A binder for the WXG100 family type VII secretion target from Lachnospiraceae faces a problem of shape and polarity. It must cover a long helical surface of aliphatic and aromatic side chains while accommodating the charged groups among them. Burying nonpolar surface is favorable, but stripping water from an unpaired charge is costly.

All structures and binding changes here are computed rather than measured, reflecting how a structure prediction model rates each interface.

Target sequence: MAGTELIIDDDYVNEMADFLNTRATNLQEGIDRYIQILDNIRRDAIKQGATADALDTFISYAKNLSNVVEELGQTAKETCNTFISDVDESDEFLF

Starting binder: SNPVLKAIDKTIATIISILKTVAKPVLKAVKKSKDATDKHVDLAKEAIKIAENAQKLAEETADLL

The two are predicted to dock like this:
């Protein structure tokens, strides 16, 4: 009986991927508000000088980090969907 | 335990740590600025709270994965 059964709890795997993607979406919303705050401060409160230049660089970096968080949430969801699909195809040949 | 999901969460937590590390110096810079108002100080404090709440969320997520 060894090695012939591929029983995966699809509900559990899908729930964990959806959970992480939802968390990543919530985190991205917070990061975007954080970026809006820094942009406001840069424009109105820290207008020039070395501190303003460093803040510009960091704001650009933070925008990239926000995109990375969104992609990571989507990657988690796609990874689990791909695994489930591959397992189902294998089971088709075992029945 | 899914090592891919855990690695993703760890990367997100690292990103949050970076945002938290920067938010406090921003508040200090705002308090020294001649152009800043009390609204800018309040906004900088909000940015700190956003980063702190995000860190807590990432830590809670790690416990569940």
């Amino acid at each position: 009986m060894a090695g012939t059964e591929l029983i995966i709890d699809d509900d559990y795997v899908n729930e964990m991927a959806d959970f992480l993607n939802t968390r990543a979406t919530n985190l991205q919303e917070g990061i975007d508000r954080y970026i809006q705050i820094l942009d406001n401060i840069r424009r109105d409160a820290i207008k020039q000088g070395a501190t303003a230049d460093a803040l510009d660089t960091f704001i650009s970096y933070a925008k990239n980090l926000s995109n990375v968080v969104e992609e990571l949430g989507q990657t988690a969801k796609e990874t689990c969907n791909t695994f489930i699909s591959d397992v189902d195809e294998s089971d088709e040949f075992l029945f | 335990s899914n090592p891919v999901l855990k690695a993703i969460d760890k990367t997100i937590a690292t990103i949050i740590s970076i945002l938290k590390t920067v938010a406090k110096p921003v508040l200090k810079a705002v308090k020294k600025s001649k152009d800043a108002t009390d609204k800018h100080v309040d906004l900088a404090k909000e940015a700190i709270k956003i980063a702190e709440n995000a860190q807590k969320l990432a830590e809670e997520t790690a416990d569940l994965l």

The binder has 65 residues and two helices. Its first helix lays nonpolar side chains along target residues such as Leu72, Leu65 and Phe58, while its second runs past the target's Ile37, Tyr34 and Arg23. Every swap is made in the binder, and each mutant is compared with the parent sequence, the best design up to that point.

## Positions 11 and 33

Changing threonine 11 to tyrosine and serine 33 to tyrosine sends computed binding far down. In the parent sequence, Thr11 rests against target Leu72, and Ser33, in the loop, hydrogen-bonds to the backbone of target Ala45. Either site may lack room for a ring, but the mutant has no reliable predicted placement to show which.

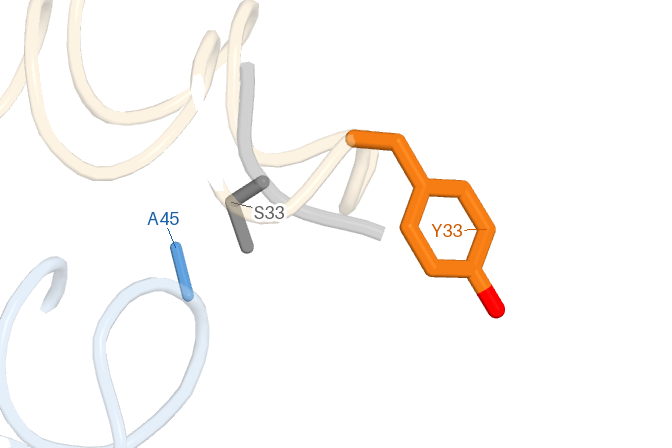
Serine 33 to tyrosine near target Ala45, overlaid on the parent pose, with the old side chain gray, the new one orange and target residues blue. The close-ups each come from a single predicted structure, whose polar contacts are dashed; the discussion ignores those that don't recur across predictions.

## Positions 16 and 46

With isoleucine 16 to tryptophan and glutamate 46 to valine, predicted affinity is much lower. Binder Ile16 only grazes target Leu27, whereas Glu46 forms a salt bridge with target Arg33 and lies against Ile37. Valine removes the charge and tryptophan may crowd its site, though the modelled complex is too uncertain to separate these effects.

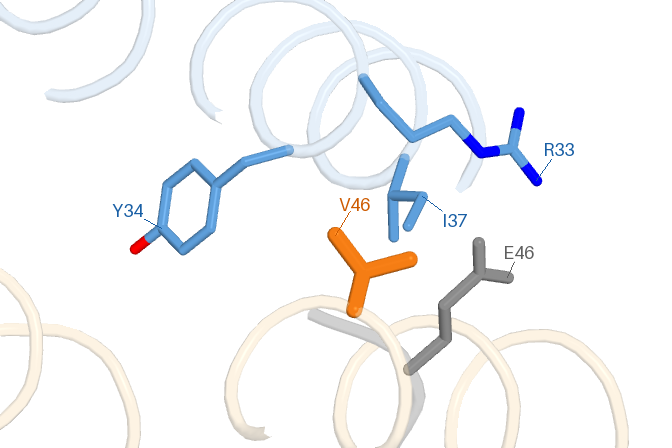
Glutamate 46 to valine, overlaid on the parent pose beside target Arg33, Tyr34 and Ile37.

## Positions 22 and 36

Swapping valine 22 to glycine and alanine 36 to glycine leaves computed binding about level. Position 22 loses most of its contact with target Phe58, and position 36 still just brushes target Ala45. Binder Ile18 and Leu19 also leave Phe58, gaining target Leu65 and Ala62 respectively, which may compensate. The parent sequence is retained.

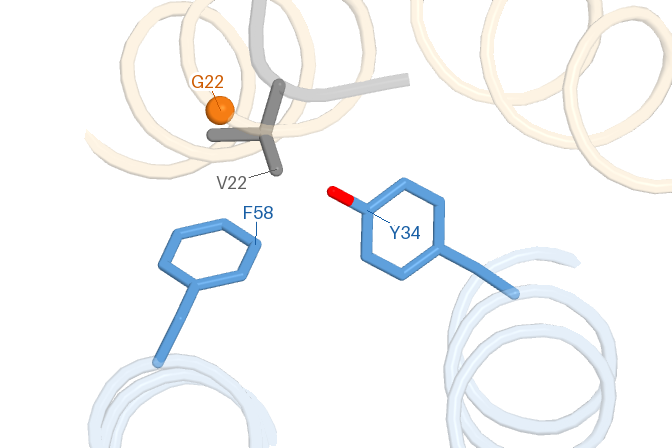
Valine 22 to glycine, with target Tyr34 and Phe58.

## Positions 43 and 46

Leucine 43 to phenylalanine, paired with glutamate 46 to lysine, is expected to reduce affinity sharply. Both original residues touch target Ile37. The mutant cannot be placed with confidence, but lysine could repel target Arg33, and a rigid ring may fit poorly where leucine sits.

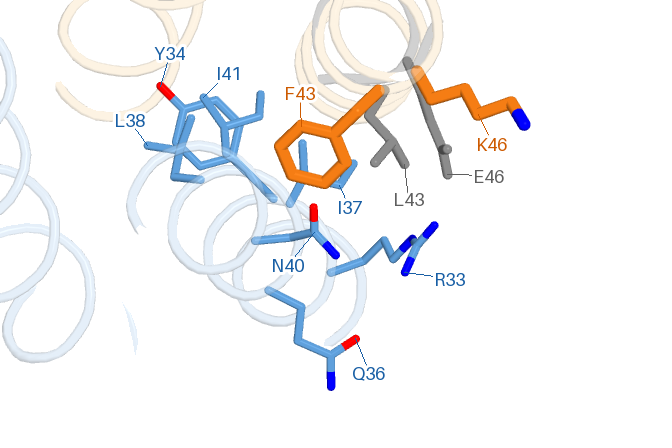
Leucine 43 to phenylalanine and glutamate 46 to lysine, overlaid on the parent pose near target Arg33, Ile37 and Asn40.

## Positions 33 and 46

The mutant carrying serine 33 to tryptophan and glutamate 46 to arginine is expected to be a far weaker binder. It gives up the hydroxyl at target Ala45 and the acid that pairs with target Arg33. No dependable complex emerges, so loop crowding and charge repulsion both remain possible causes.

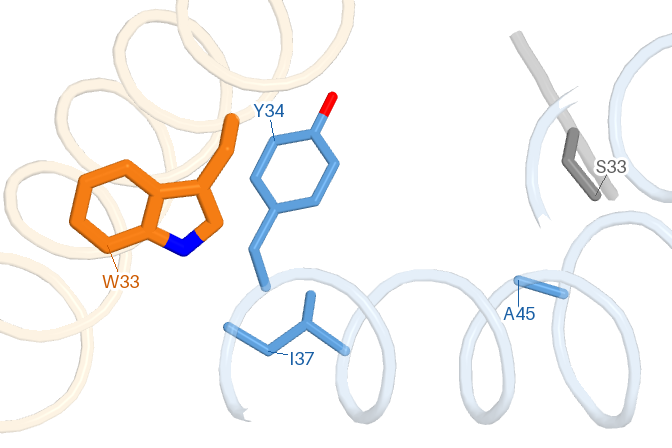
Serine 33 to tryptophan, overlaid on the parent pose with target Tyr34, Ile37 and Ala45.

## Positions 19 and 22

Computed binding goes down steeply with leucine 19 to isoleucine and valine 22 to arginine. Binder Leu19 nestles among target Ile31, Tyr34 and Phe58, and its backbone hydrogen-bonds to that tyrosine. Isoleucine branches closer to the backbone and may spoil this fit, while arginine brings charge to where Val22 meets target Phe58. The new contacts are unresolved.

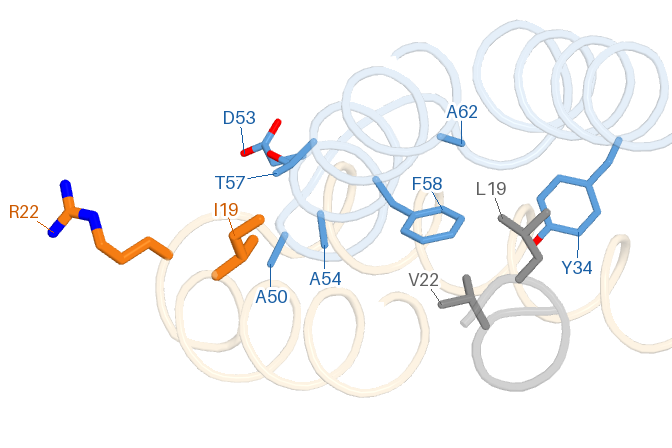
Leucine 19 to isoleucine and valine 22 to arginine, overlaid on the parent pose near target Tyr34, Phe58 and Ala62.

## Positions 16 and 22

Predicted affinity is higher for isoleucine 16 to phenylalanine combined with valine 22 to glycine. Where Ile16 scarcely reaches target Leu27, Phe16 lies against both Leu27 and Ile31. Binder Leu19 gains target Ala62 and Leu65, although packing on target Phe58 fades and binder Glu60 loses its salt bridge to target Arg23.

Gly22 also appears in an earlier, neutral mutant, so the added nonpolar cover from Phe16 is the likelier cause, though it is never tested alone. Both swaps enter the parent sequence.

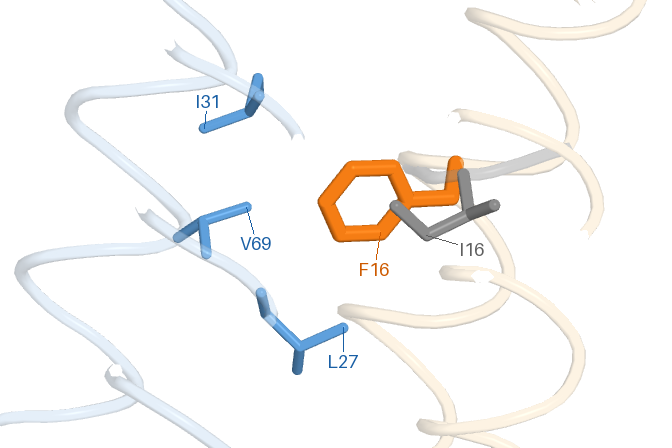
Isoleucine 16 to phenylalanine, with target Leu27, Ile31 and Val69.

## Positions 47 and 50

Alanine 47 to serine and isoleucine 50 to valine together are expected to reduce affinity greatly. Ala47 sits against target Tyr34 and Ile37, and Ile50 covers target Gly30, Arg33 and Tyr34. The mutant's placement is doubtful, but burying a hydroxyl or shortening a side chain could each disturb this close packing.

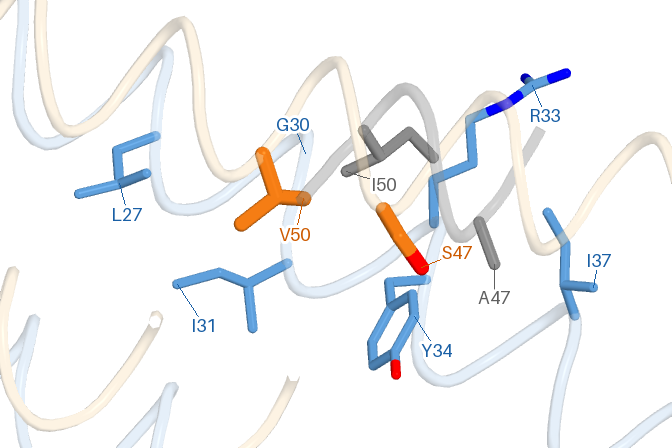
Alanine 47 to serine and isoleucine 50 to valine, near target Gly30, Arg33, Tyr34 and Ile37.

## Positions 23 and 57

After alanine 23 to serine and leucine 57 to histidine, predicted affinity is far lower. Ala23 touches target Tyr34, while Leu57 lies along target Arg23 and Leu27. Both swaps add polarity at packed sites, a plausible penalty, although there is no trustworthy structure in which to check it.

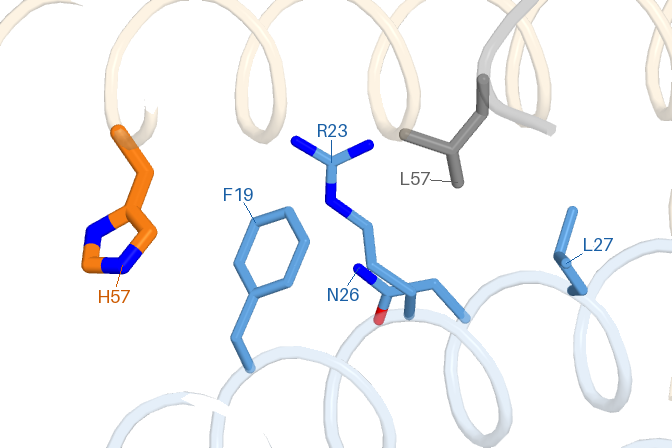
Leucine 57 to histidine, overlaid on the parent pose with target Phe19, Arg23, Asn26 and Leu27.

## Positions 9 and 30

Swapping aspartate 9 to glutamate and valine 30 to arginine drives computed binding far down. Asp9 makes only glancing contact with target Leu20, but Val30 fits against target Ile41 and Ile46. A long, charged arginine seems ill suited to those isoleucines, though the uncertain complex leaves either swap open to blame.

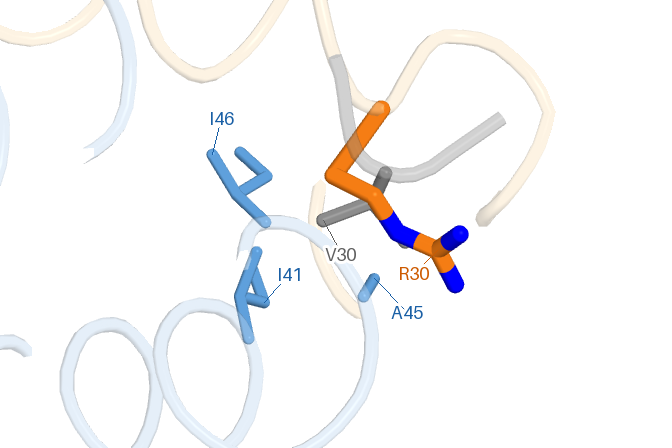
Valine 30 to arginine, with target Ile41, Ala45 and Ile46.

## Positions 19 and 36

With leucine 19 to tyrosine and alanine 36 to methionine, the mutant is expected to be a much weaker binder. Ala36 is peripheral, whereas Leu19 is now enclosed by target Ile31, Tyr34, Ala62 and Leu65. The new contacts cannot be assigned, but a second loss involving position 19 suggests a pocket shaped for leucine.

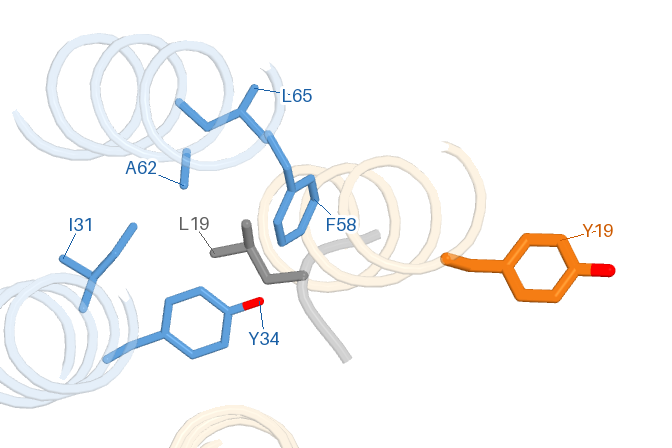
Leucine 19 to tyrosine, overlaid on the parent pose among target Ile31, Tyr34, Phe58, Ala62 and Leu65.

## Positions 2 and 46

Asparagine 2 to methionine with glutamate 46 to aspartate is expected to enhance affinity. Asn2 skims target Thr79, and Met2 finds no steady partner. The shorter Asp46 keeps its charge but loses the salt bridge to target Arg33. Elsewhere, binder Ile18 gains target Tyr61 and binder Ile50 loses target Tyr34. These contacts do not explain the improvement. Both swaps are carried forward.

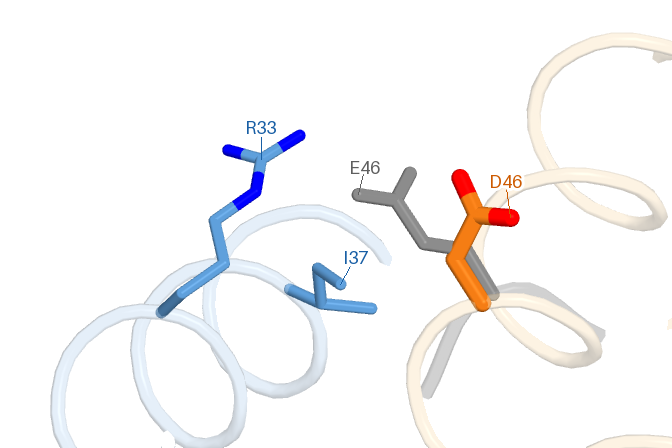
Glutamate 46 to aspartate, with target Arg33 and Ile37.

## Positions 9 and 51

Computed binding goes up with aspartate 9 to phenylalanine and alanine 51 to serine. In the current parent sequence, Asp9 forms a salt bridge with target Arg23. Phe9 instead spreads across target Leu20, Arg23, Ala24 and Leu27, while position 51 touches target Tyr34 before and after.

Binder Ala58 and Leu65 also gain target Leu27 and Leu20 respectively, and binder Thr61 trades contact with target Phe19 for a hydrogen bond to Arg23. Broader nonpolar burial probably outweighs the lost ion pair, though Ser51 may contribute. This mutant becomes the parent sequence.

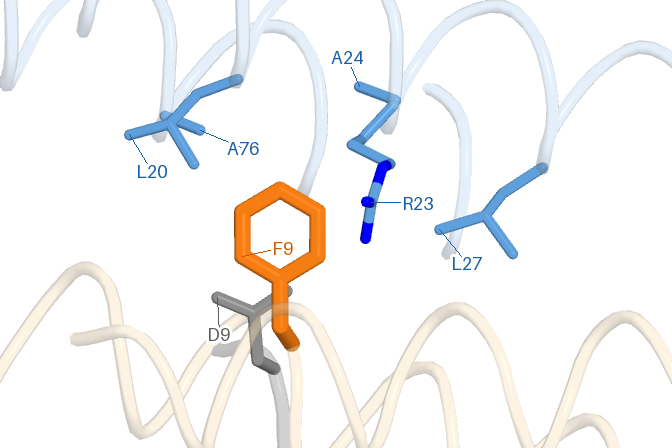
Aspartate 9 to phenylalanine, with target Leu20, Arg23, Ala24, Leu27 and Ala76.

## Positions 1 and 26

Serine 1 to histidine plus valine 26 to phenylalanine leaves predicted affinity essentially unchanged. Ser1 hardly meets target Thr79, whereas His1 contacts it along with Thr82 and Phe83. Phe26 abandons valine's partners, target Leu38 and Ile41, for Thr51, Ala54, Leu55 and Phe58. One patch may simply substitute for another, and neither swap is kept.

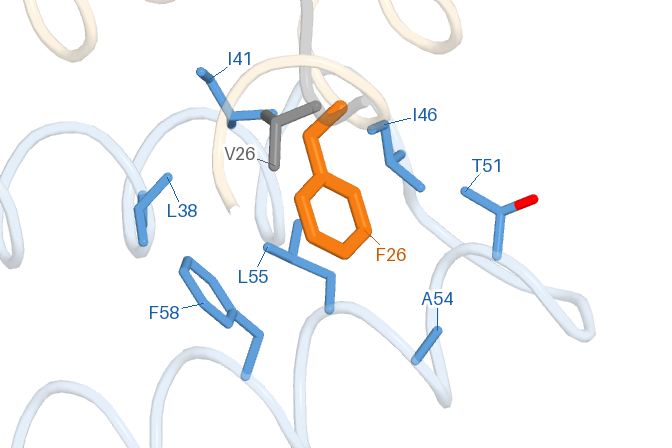
Valine 26 to phenylalanine, near target Leu38, Ile41, Leu55 and Phe58.

## Positions 40 and 43

Little change in affinity is expected from histidine 40 to asparagine and leucine 43 to glutamate. Binder Asn40 keeps contact with target Ala45 but loses Asp44. Glu43 replaces leucine's packing against target Ile37 with a hydrogen bond to the target's own Asn40, perhaps an even exchange. The parent sequence stands.

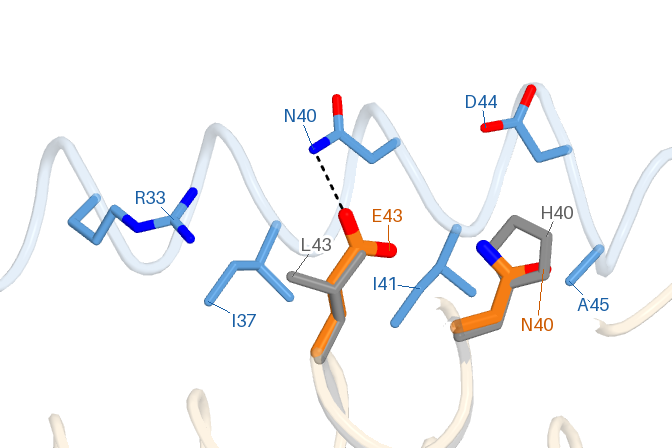
Histidine 40 to asparagine and leucine 43 to glutamate, near target Ile37, Asn40, Asp44 and Ala45.

## Positions 23 and 46

With alanine 23 to serine and aspartate 46 to glutamate, computed binding holds roughly steady. Ser23 hydrogen-bonds to target Tyr34, which alanine simply touches, and Glu46 restores the salt bridge to target Arg33. Tolerance of Ser23 here points to His57 as the likelier problem in their shared mutant, although the background differs. Neither swap is adopted.

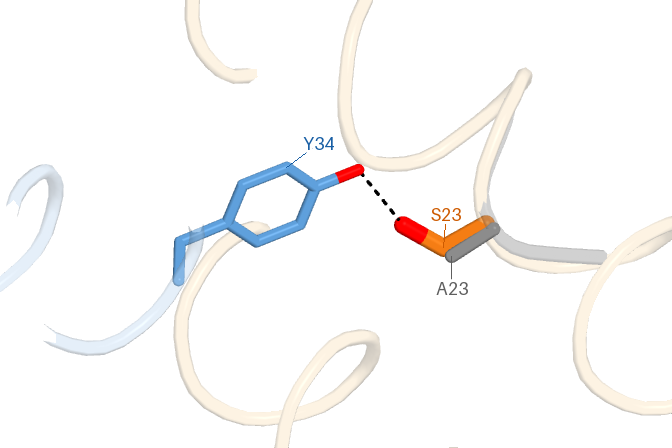
Alanine 23 to serine, with target Tyr34.

## What the target wants

The best design has far higher predicted affinity than the start and carries Met2, Phe9, Phe16, Gly22, Asp46 and Ser51.

Final binder: SMPVLKAIFKTIATIFSILKTGAKPVLKAVKKSKDATDKHVDLAKDAIKISENAQKLAEETADLL

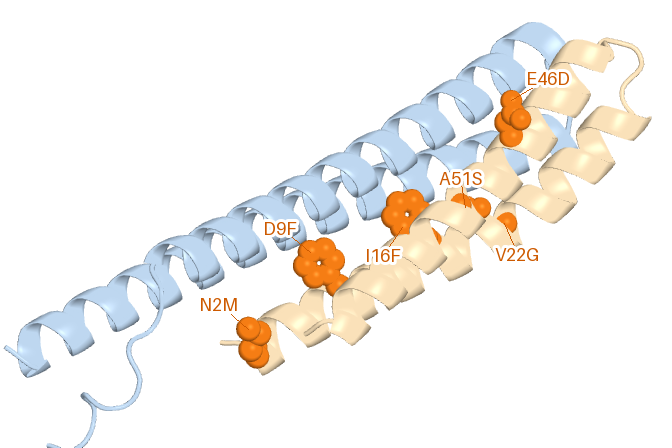
The final complex, with the target pale blue, the binder pale orange and side chains that differ from the start as orange spheres.

The predictions favor a continuous nonpolar face on the binder's first helix. Phenylalanines at 9 and 16 cover the target from Leu20 to Ile31, leucine at 19 fills the pocket beside target Tyr34, and valine at 30 meets target Ile41 and Ile46. On the second helix, they favor keeping small Ala47 and aliphatic Ile50 and Leu57.

Binder position 46 accepts either acid, and its salt bridge appears dispensable. Valine, lysine and arginine there all accompany large predicted losses, though each comes with a new aromatic residue elsewhere. Positions 22, 26 and 40 allow some variation, and 43 tolerates glutamate.

Because the swaps come in pairs, the cautions are inferences. The predictions argue against large rings in place of binder Ser33, a reshaped side chain at 19, positive charge at 22, 30 or 46, and added polarity at 47 or 57.